Side-chain swaps in a minibinder against a Prevotellaceae N-acetyltransferase

The surface that this binder covered on its target, an N-acetyltransferase from Prevotellaceae, was built largely from helices and loops. Near the start of the target chain, a proline sat between two glutamates, and beside them lay leucine, serine and threonine side chains. The binder, a 67-residue miniprotein, met this surface with its strands and adjoining loops.

Target sequence: MENSKNPQIKLRAMEPEDLEFMYGVENDDRLWNVGVTNVPYSRSMLLDYITSTTGDIFADKQVRLMIDNEVGETIGMVDLMDFSPIHRRAELGLVIRKEYRGRGYASAVLDKIADYGRKVIHLHQIYAIVPEHNEKCIKVLELSDFQKTTRLNAWLFDGKKYSDAIFFQKFL

Starting binder: SAEERFRELAERLRERYPEWRLVKLQPSRRAPVPTSNQWYAIFERSDGSYLLVRWNADTDDAREREL

Folding the sequences together gives this model.
């Protein structure tokens, strides 16, 4: 169990003002990701995505929330995607900007998104797919009561070779 | 009608920003009350840049931000 105090964060809806943040994350911060996301990266596609979302995961089959710290800086994004209402499960994606990593923000977000999934969406579980050598992400998930349940062989392709991923589950 | 009101609002914004093409007009999600006459508009220019306009249609106050 973590003994350190987690920082305060706020989850909020995407706004058009987030366009440059999201575009920049596509270019610079994708390496620290929990899961796989199909978010379009052109400015036109991102702006359409931001303005077209209803904020209702049952309508959109996914939701993206922006992460603000205590001083109002936007530090990352968290997704629930691949939503299955029949099976009450969703895949987690999480990006924290490089300059905000290692400060407990990821753990704080995982707690809030789990609470959101439990109380608002009524999910039975959330899951994450993590590259096998992303040790920091693996540790954060384990500390947040995600269970390592299987290895996905040759799941990830980097353009040259395949590598394994670890499948994590958290039951809500 | 709601459709006629929407067209009138869009026309007002097009006249205010003639160098930009209006591509989206929606009620603001940030509105202090649900029925406020606050909107956001997205405009596009030929160079592919976007202008965000947060607009109060009652007072005609506008805040512009290039995206």
């Amino acid at each position: 169990m973590e003994n350190s105090k987690n920082p305060q964060i706020k989850l909020r809806a995407m706004e058009p003002e987030d366009l440059e943040f999201m575009y920049g994350v596509e270019n610079d911060d994708r390496l620290w990701n929990v899961g796989v996301t199909n978010v379009p990266y052109s400015r036109s596609m991102l702006l359409d995505y931001i303005t077209s979302t209803t904020g209702d995961i049952f309508a959109d089959k996914q939701v993206r929330l922006m992460i603000d710290n205590e001083v109002g800086e936007t530090i990352g994004m968290v997704d629930l995607m691949d939503f299955s209402p029949i099976h009450r499960r969703a895949e987690l994606g999480l990006v924290i900007r490089k300059e905000y990593r290692g400060r407990g923000y990821a753990s704080a977000v995982l707690d809030k998104i789990a609470d959101y999934g439990r109380k608002v969406i009524h999910l039975h579980q959330i899951y994450a797919i993590v590259p096998e050598h992303n040790e920091k992400c693996i540790k954060v998930l384990e500390l947040s009561d995600f269970q390592k349940t299987t290895r996905l062989n040759a799941w990830l392709f980097d353009g040259k070779k395949y590598s394994d991923a670890i499948f994590f589950q958290k039951f809500l | 009608s709601a459709e006629e009101r929407f067209r009138e609002l869009a026309e007002r914004l097009r006249e205010r920003y003639p160098e930009w093409r209006l591509v989206k007009l929606q009620p603001s999600r940030r509105a202090p009350v649900p029925t406020s006459n606050q909107w956001y508009a997205i405009f596009e220019r030929s160079d592919g840049s976007y202008l965000l306009v947060r607009w109060n249609a009652d007072t005609d106050d506008a805040r512009e931000r290039e995206l």

Every structure and every effect described here was computed rather than measured. Each candidate carried one swap, made in the best design so far and judged against it. Swapped residues always belonged to the binder.

1. The first candidate carried Q38E, in a binder loop where the glutamine had no lasting contact with the target. With this swap, the predicted association seemed to deteriorate, and the starting design was kept. The variant could not be placed on the target with confidence. An added negative charge may have been unwelcome near a surface bearing the target's E15 and E17, but no direct contact explained the result.

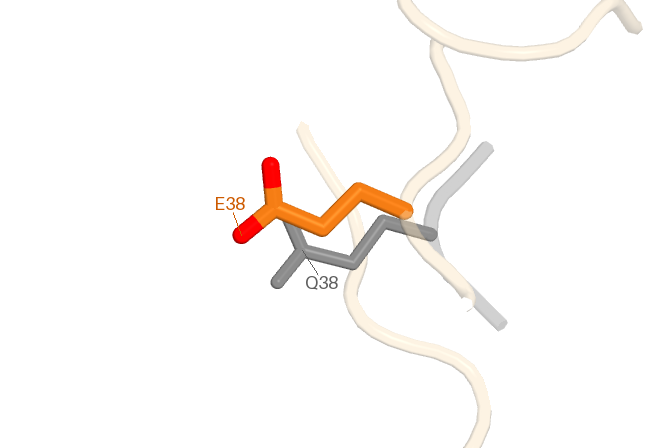
The Q38E site, with the old side chain in gray and the new one in orange; target residues, blue in the close-ups, are too distant to appear here. Dashes in these pictures mark polar contacts in a single prediction; the discussion ignores those that don't recur across predictions.

2. R65L put a leucine on the fourth strand, where the arginine had rested against the target's E17. The prediction was that, if this swap were made, the binder would bind far worse, so R65 stayed. No reliable arrangement of the complex emerged. Leucine is shorter than arginine and uncharged, and it probably offered neither the reach nor the electrostatic match that a neighbouring glutamate favors.

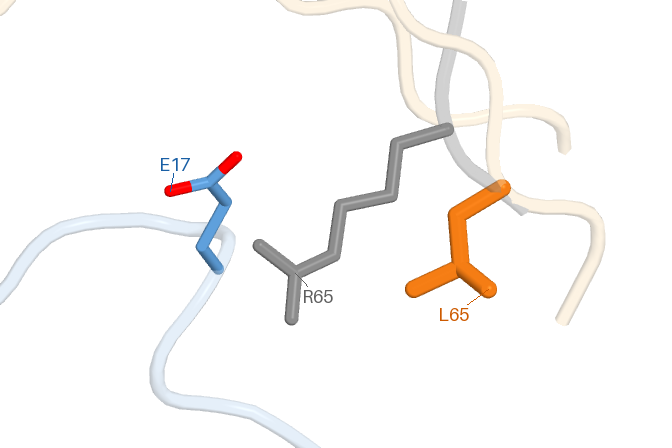
R65L beside the target's E17.

3. E64I changed the adjacent residue of the same strand, a glutamate with no regular partner on the target. Computed affinity after the swap stood about level with that of the best design so far, and the swap was not adopted. The isoleucine also stayed out of the interface. Elsewhere, binder residues S28, R29 and R30 gained hydrogen bonds to the target's E15, while R30 lost its salt bridge to target E17 and the binder's L67 parted from target L19. These gains and losses may have offset one another.

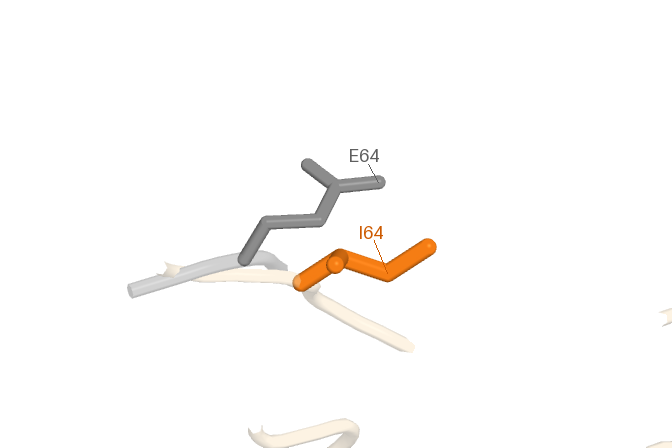
E64I, with no target residue near enough to be drawn.

4. L67Y altered the binder's C-terminal residue, whose side chain lay against the target's P16, L19 and L47 and whose backbone formed a hydrogen bond with target R43. With tyrosine there, the modelled association seemed to deteriorate sharply, and leucine was retained. The candidate had no well-defined position on the target. The likely reading was that this small nonpolar patch fitted leucine closely and could not accommodate a long, rigid ring with a polar tip.

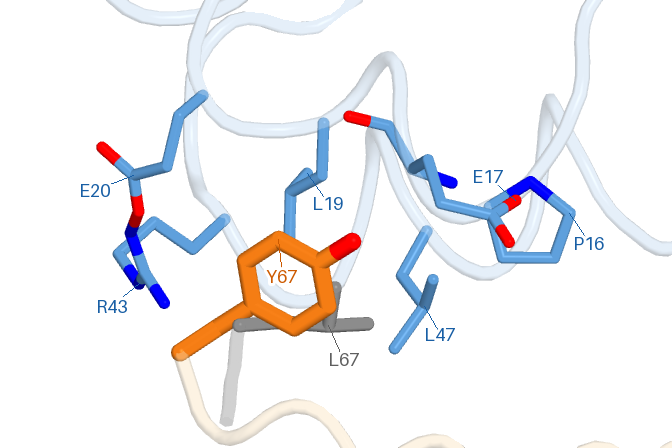
L67Y among the target's P16, E17, L19, E20, R43 and L47.

5. R30E reversed the charge of a loop residue that had formed a salt bridge with the target's E17. If this swap were made, the binder was expected to bind about equally well, and the starting design remained in place. The new glutamate sat near the like charge of target E15, while the binder's R29 gained a hydrogen bond to the backbone of target M14. The original salt bridge was perhaps worth little, as is common in exposed loops, or the neighbour's new bond made up for it.

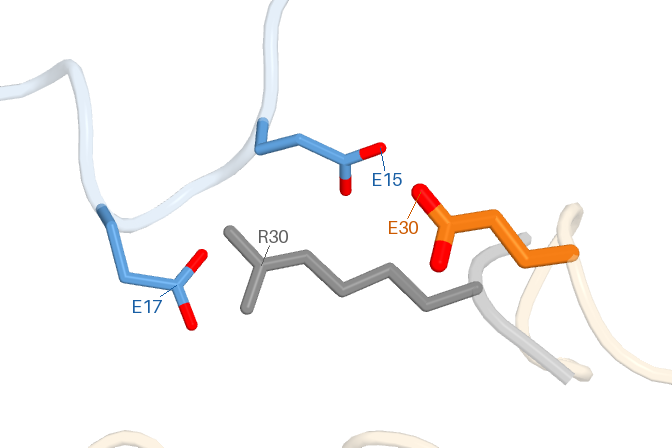
R30E with the target's E15 and E17.

6. Y50H fell on the third strand, where the tyrosine had leaned on the target's S44 and L47 and made a hydrogen bond to S44. Predicted affinity after the swap stood above that of the starting design, and this candidate became the best design so far. Histidine still touched S44 and L47, although the hydrogen bond was gone. A smaller polar ring may have sat more comfortably where a polar and a nonpolar target residue met, but the contacts alone did not account for the gain.

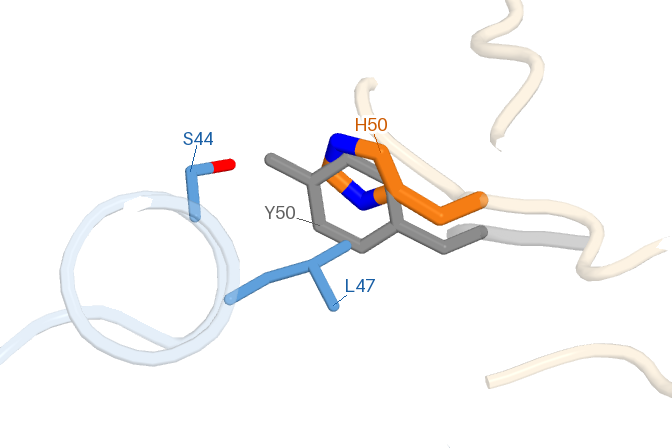
Y50H next to the target's S44 and L47.

7. L67V was made in the design now carrying H50, in which the terminal leucine touched the target's L19 and L47. With valine, the computed association seemed to deteriorate greatly, and the swap was dropped. How the variant would sit on the target was left uncertain. Valine is nonpolar but one carbon shorter than leucine, so it probably failed to reach the patch. Taken with the tyrosine result, this suggested a requirement for a particular size and shape.

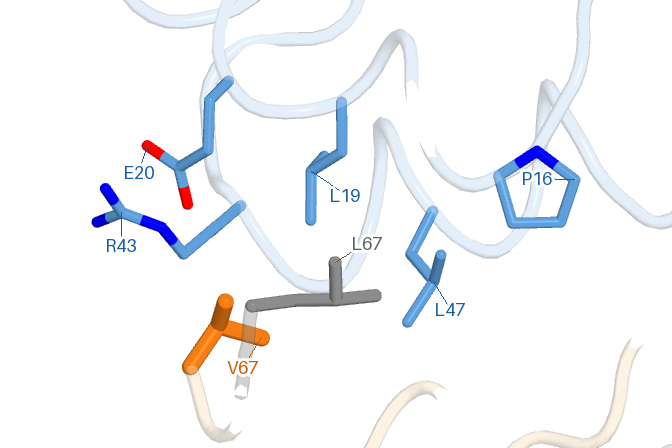
L67V with the target's P16, L19, E20, R43 and L47.

8. R54V replaced a third-strand arginine that had formed salt bridges with the target's E15 and E17. If it were made, the binder was predicted to bind far worse, and R54 was kept. No dependable bound structure was obtained. Valine generally suits a strand, so the more plausible cause was the removal of a long, positive side chain that had paired with the target's glutamates.

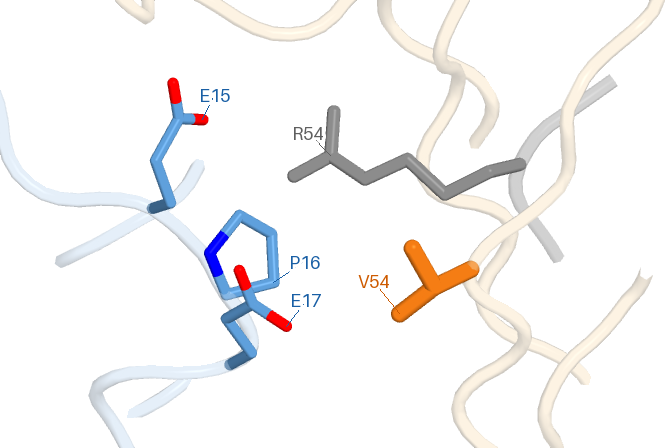
R54V facing the target's E15, P16 and E17.

9. H50L exchanged the recently introduced histidine, which lay against the target's S44 and L47, for a leucine. Modelled affinity after the swap stood below that of the best design so far, so histidine was carried forward. Leucine kept the contact with L47 but lost the one with S44. A purely aliphatic side chain apparently served this partly polar site less well than a compact polar ring.

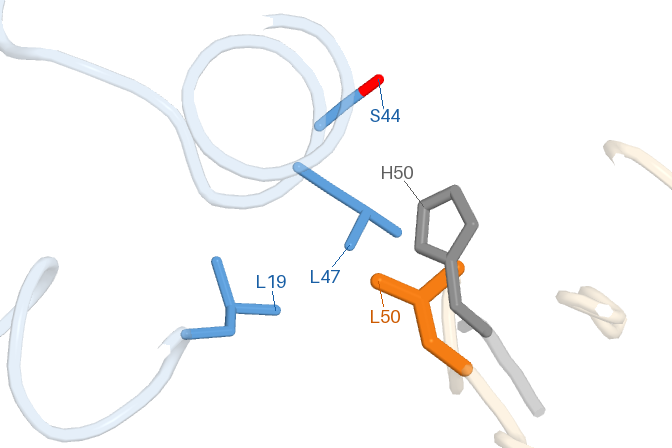
H50L near the target's L19, S44 and L47.

10. S28P introduced a proline into a binder loop, at a serine that made no consistent contact with the target. With this swap, the predicted association seemed to improve greatly, and the Y50H/S28P candidate became the best design so far. The proline had no steady target partner either, but contacts shifted around it. The binder's R29 gained a salt bridge with target E15, its V33 settled against target R12, and its K24 gained a hydrogen bond to the backbone of target T51. In exchange, binder residues Q26 and R29 gave up their hydrogen bonds to the target backbone at T51 and T53, respectively, and R30 no longer rested on E15. Proline restricts the backbone, so it may have held the loop in a shape that presented its neighbours better.

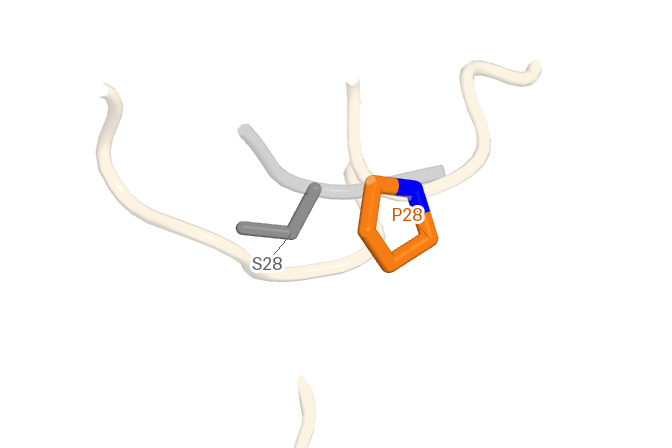
S28P, with no target residue within drawing distance.

11. L52Y, made in the Y50H/S28P design, enlarged a third-strand residue that sat against the target's P16 and E17. If this swap were made, the binder was expected to bind far worse, and L52 remained. The complex took on no trustworthy geometry. There was probably too little room over the target's proline for a tyrosine ring, which would then have held the neighbouring binder residues away from their partners.

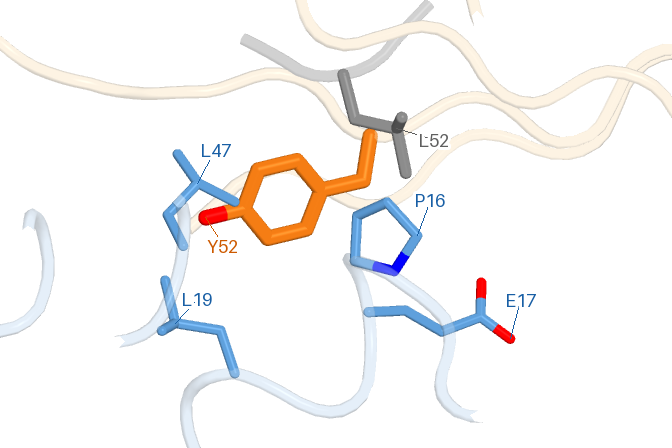
L52Y with the target's P16, E17, L19 and L47.

12. I42K placed a lysine on the second strand, where isoleucine had made nonpolar contact with the target's P16 and L47. Computed affinity after the swap stood far below that of the best design so far, which was left unchanged. The variant's placement on the target was unreliable. Burying a charged amine against proline and leucine would cost it its surrounding water, and that penalty, along with the lost isoleucine packing, was the likely cause.

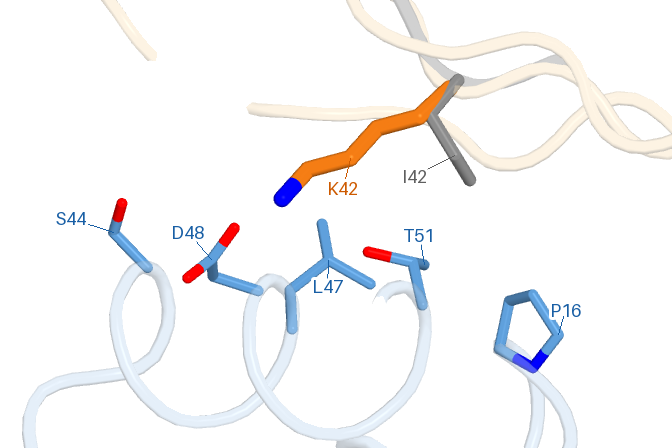
I42K among the target's P16, S44, L47, D48 and T51.

13. R65F returned to the fourth-strand arginine that lay along the target's E17. With phenylalanine there, the modelled association seemed to deteriorate severely, and arginine was again retained. As with leucine, no convincing binding mode appeared. Since a large aromatic group was no substitute either, bulk alone seemed insufficient, and the position probably depended on arginine's charge or flexible reach.

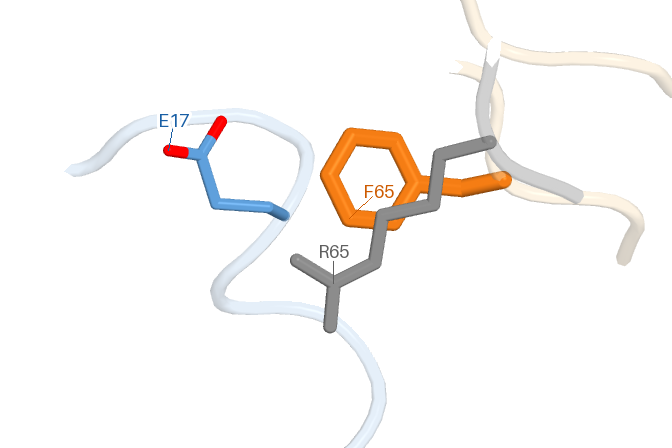
R65F beside the target's E17.

14. S36R changed a loop serine that touched the target's E15 and formed hydrogen bonds to it through both backbone and side chain. The prediction was that, if the swap were made, the binder would bind about equally well, and S36 was kept. Arginine preserved the backbone bond and the packing against E15, lost the side-chain hydrogen bond, and added a salt bridge with target E17. One polar interaction appeared to have been traded for another of similar worth.

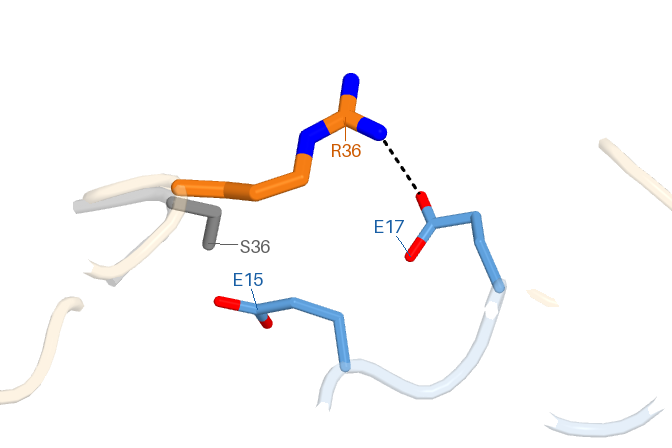
S36R with the target's E15 and E17.

15. R54K exchanged one positive residue for another on the third strand, where arginine formed salt bridges with the target's E15 and E17 and also lay against E17. Predicted affinity after the swap stood far below that of the best design so far, so arginine stayed. Lysine made the same kinds of contact with the same partners, and the only loss was between the binder's L67 and target L19. The contacts therefore did little to explain so large a drop. Arginine's broad, flat guanidinium group may have spanned the glutamates with a geometry that lysine's amine could not match and that valine had lacked altogether.

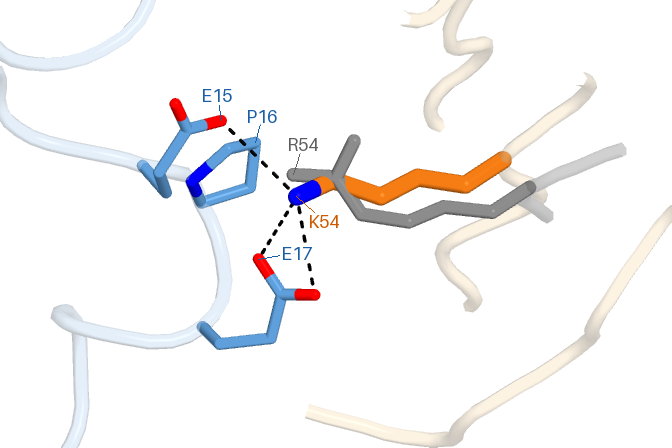
R54K facing the target's E15, P16 and E17.

16. K24T shortened a first-strand residue that lay against the target's T51 and donated a hydrogen bond to its backbone. With threonine, the computed association seemed to deteriorate steeply, and the swap was set aside. The new side chain only grazed T51. Farther off, the binder's R29 lost its salt bridge with target E15, and its R54 and L67 lost their packing against target E17 and L19, respectively. The long lysine may have secured one edge of the interface and so helped to keep distant contacts aligned.

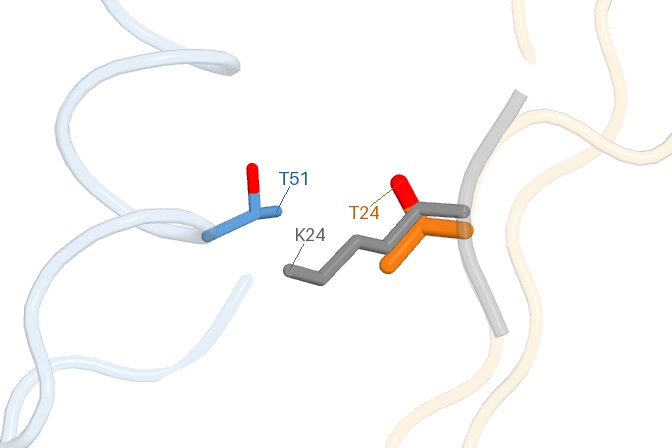
K24T next to the target's T51.

17. P32H replaced a loop proline that rested on the target's D56 and V120. If this swap were made, the binder was expected to bind about as well as before, and the proline was left in place. Histidine touched V120 but not D56, and the binder's L67 lost contact with target P16. This part of the interface seemed able to accept a different ring at little cost.

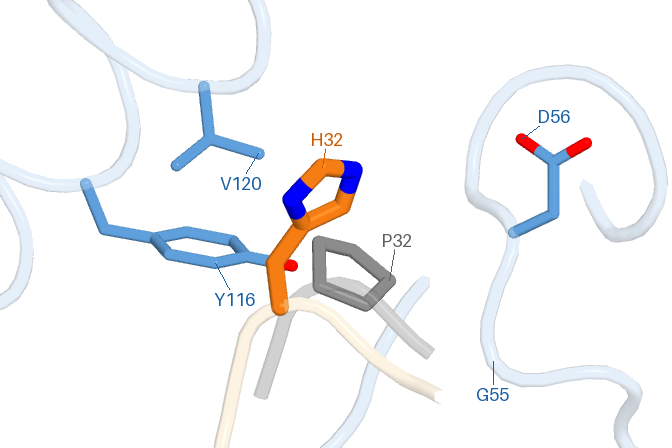
P32H near the target's G55, D56, Y116 and V120.

18. L67G removed the terminal side chain that lay across the target's P16, L19 and L47. Modelled affinity after the swap stood far below that of the best design so far, and leucine was kept. The binder found no clear seat on the target. Glycine presumably left the nonpolar patch uncovered and made the chain end more mobile, consistent with the close fit suggested by tyrosine and valine.

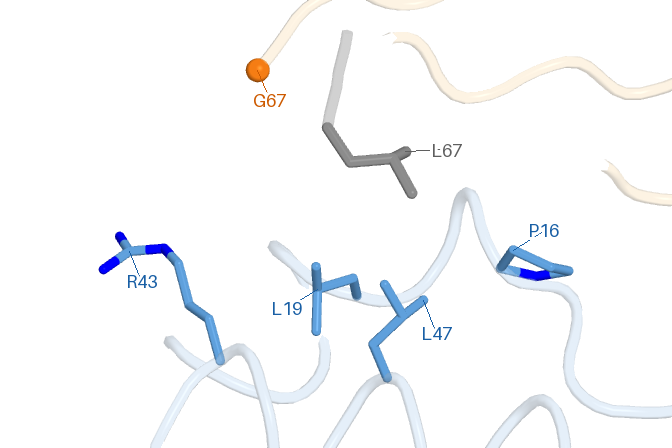
L67G with the target's P16, L19, R43 and L47.

The best design overall was candidate 10, carrying S28P/Y50H. It was predicted to bind far better than the starting design, and its interface was modelled with confidence.

Final binder: SAEERFRELAERLRERYPEWRLVKLQPPRRAPVPTSNQWYAIFERSDGSHLLVRWNADTDDAREREL

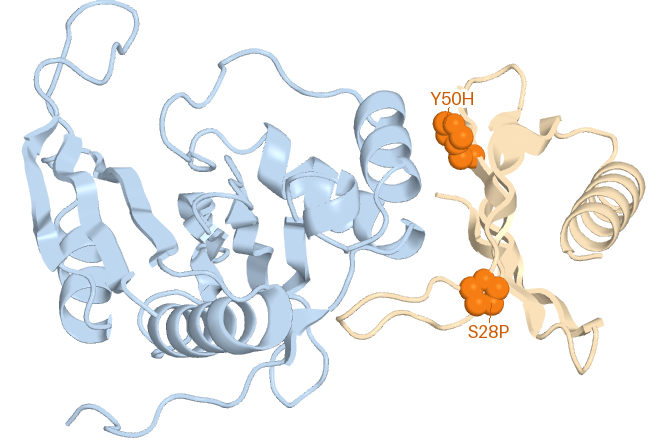
The whole final complex, with the target in pale blue, the binder in pale orange and the side chains changed by S28P/Y50H as orange spheres.

For this target, the predictions favored closely fitted nonpolar side chains over its P16, L19 and L47. The binder supplied these through I42, L52 and L67, joined by Y40, which touched target P16 and T51 but was never varied. At binder position 50, beside target L47, histidine was preferred to both tyrosine and leucine. The target's E15 and E17 were best met by arginines at binder positions 54 and 65, and its T51 by a lysine at position 24, long enough to reach the backbone.

In the binder's long loop, the predictions favored proline at position 28, probably for its effect on shape. In the final design, that loop brought R29 and S36 to target E15, P34 to target R12 and A13, and V33 to those same residues as well as target L65 and Y116. Binder positions 30, 32 and 36, like position 64 on the fourth strand, each tolerated the one swap tried without benefiting from it.

The changes to avoid, by the same predictions, were a charge at position 42, a bulky ring at 52, a larger or smaller residue at 67, a nonpolar residue at 65, a short side chain at 24 and a glutamate at 38. At position 54, even lysine was a poor replacement for arginine, which suggested that the shape of the charged group mattered along with its sign.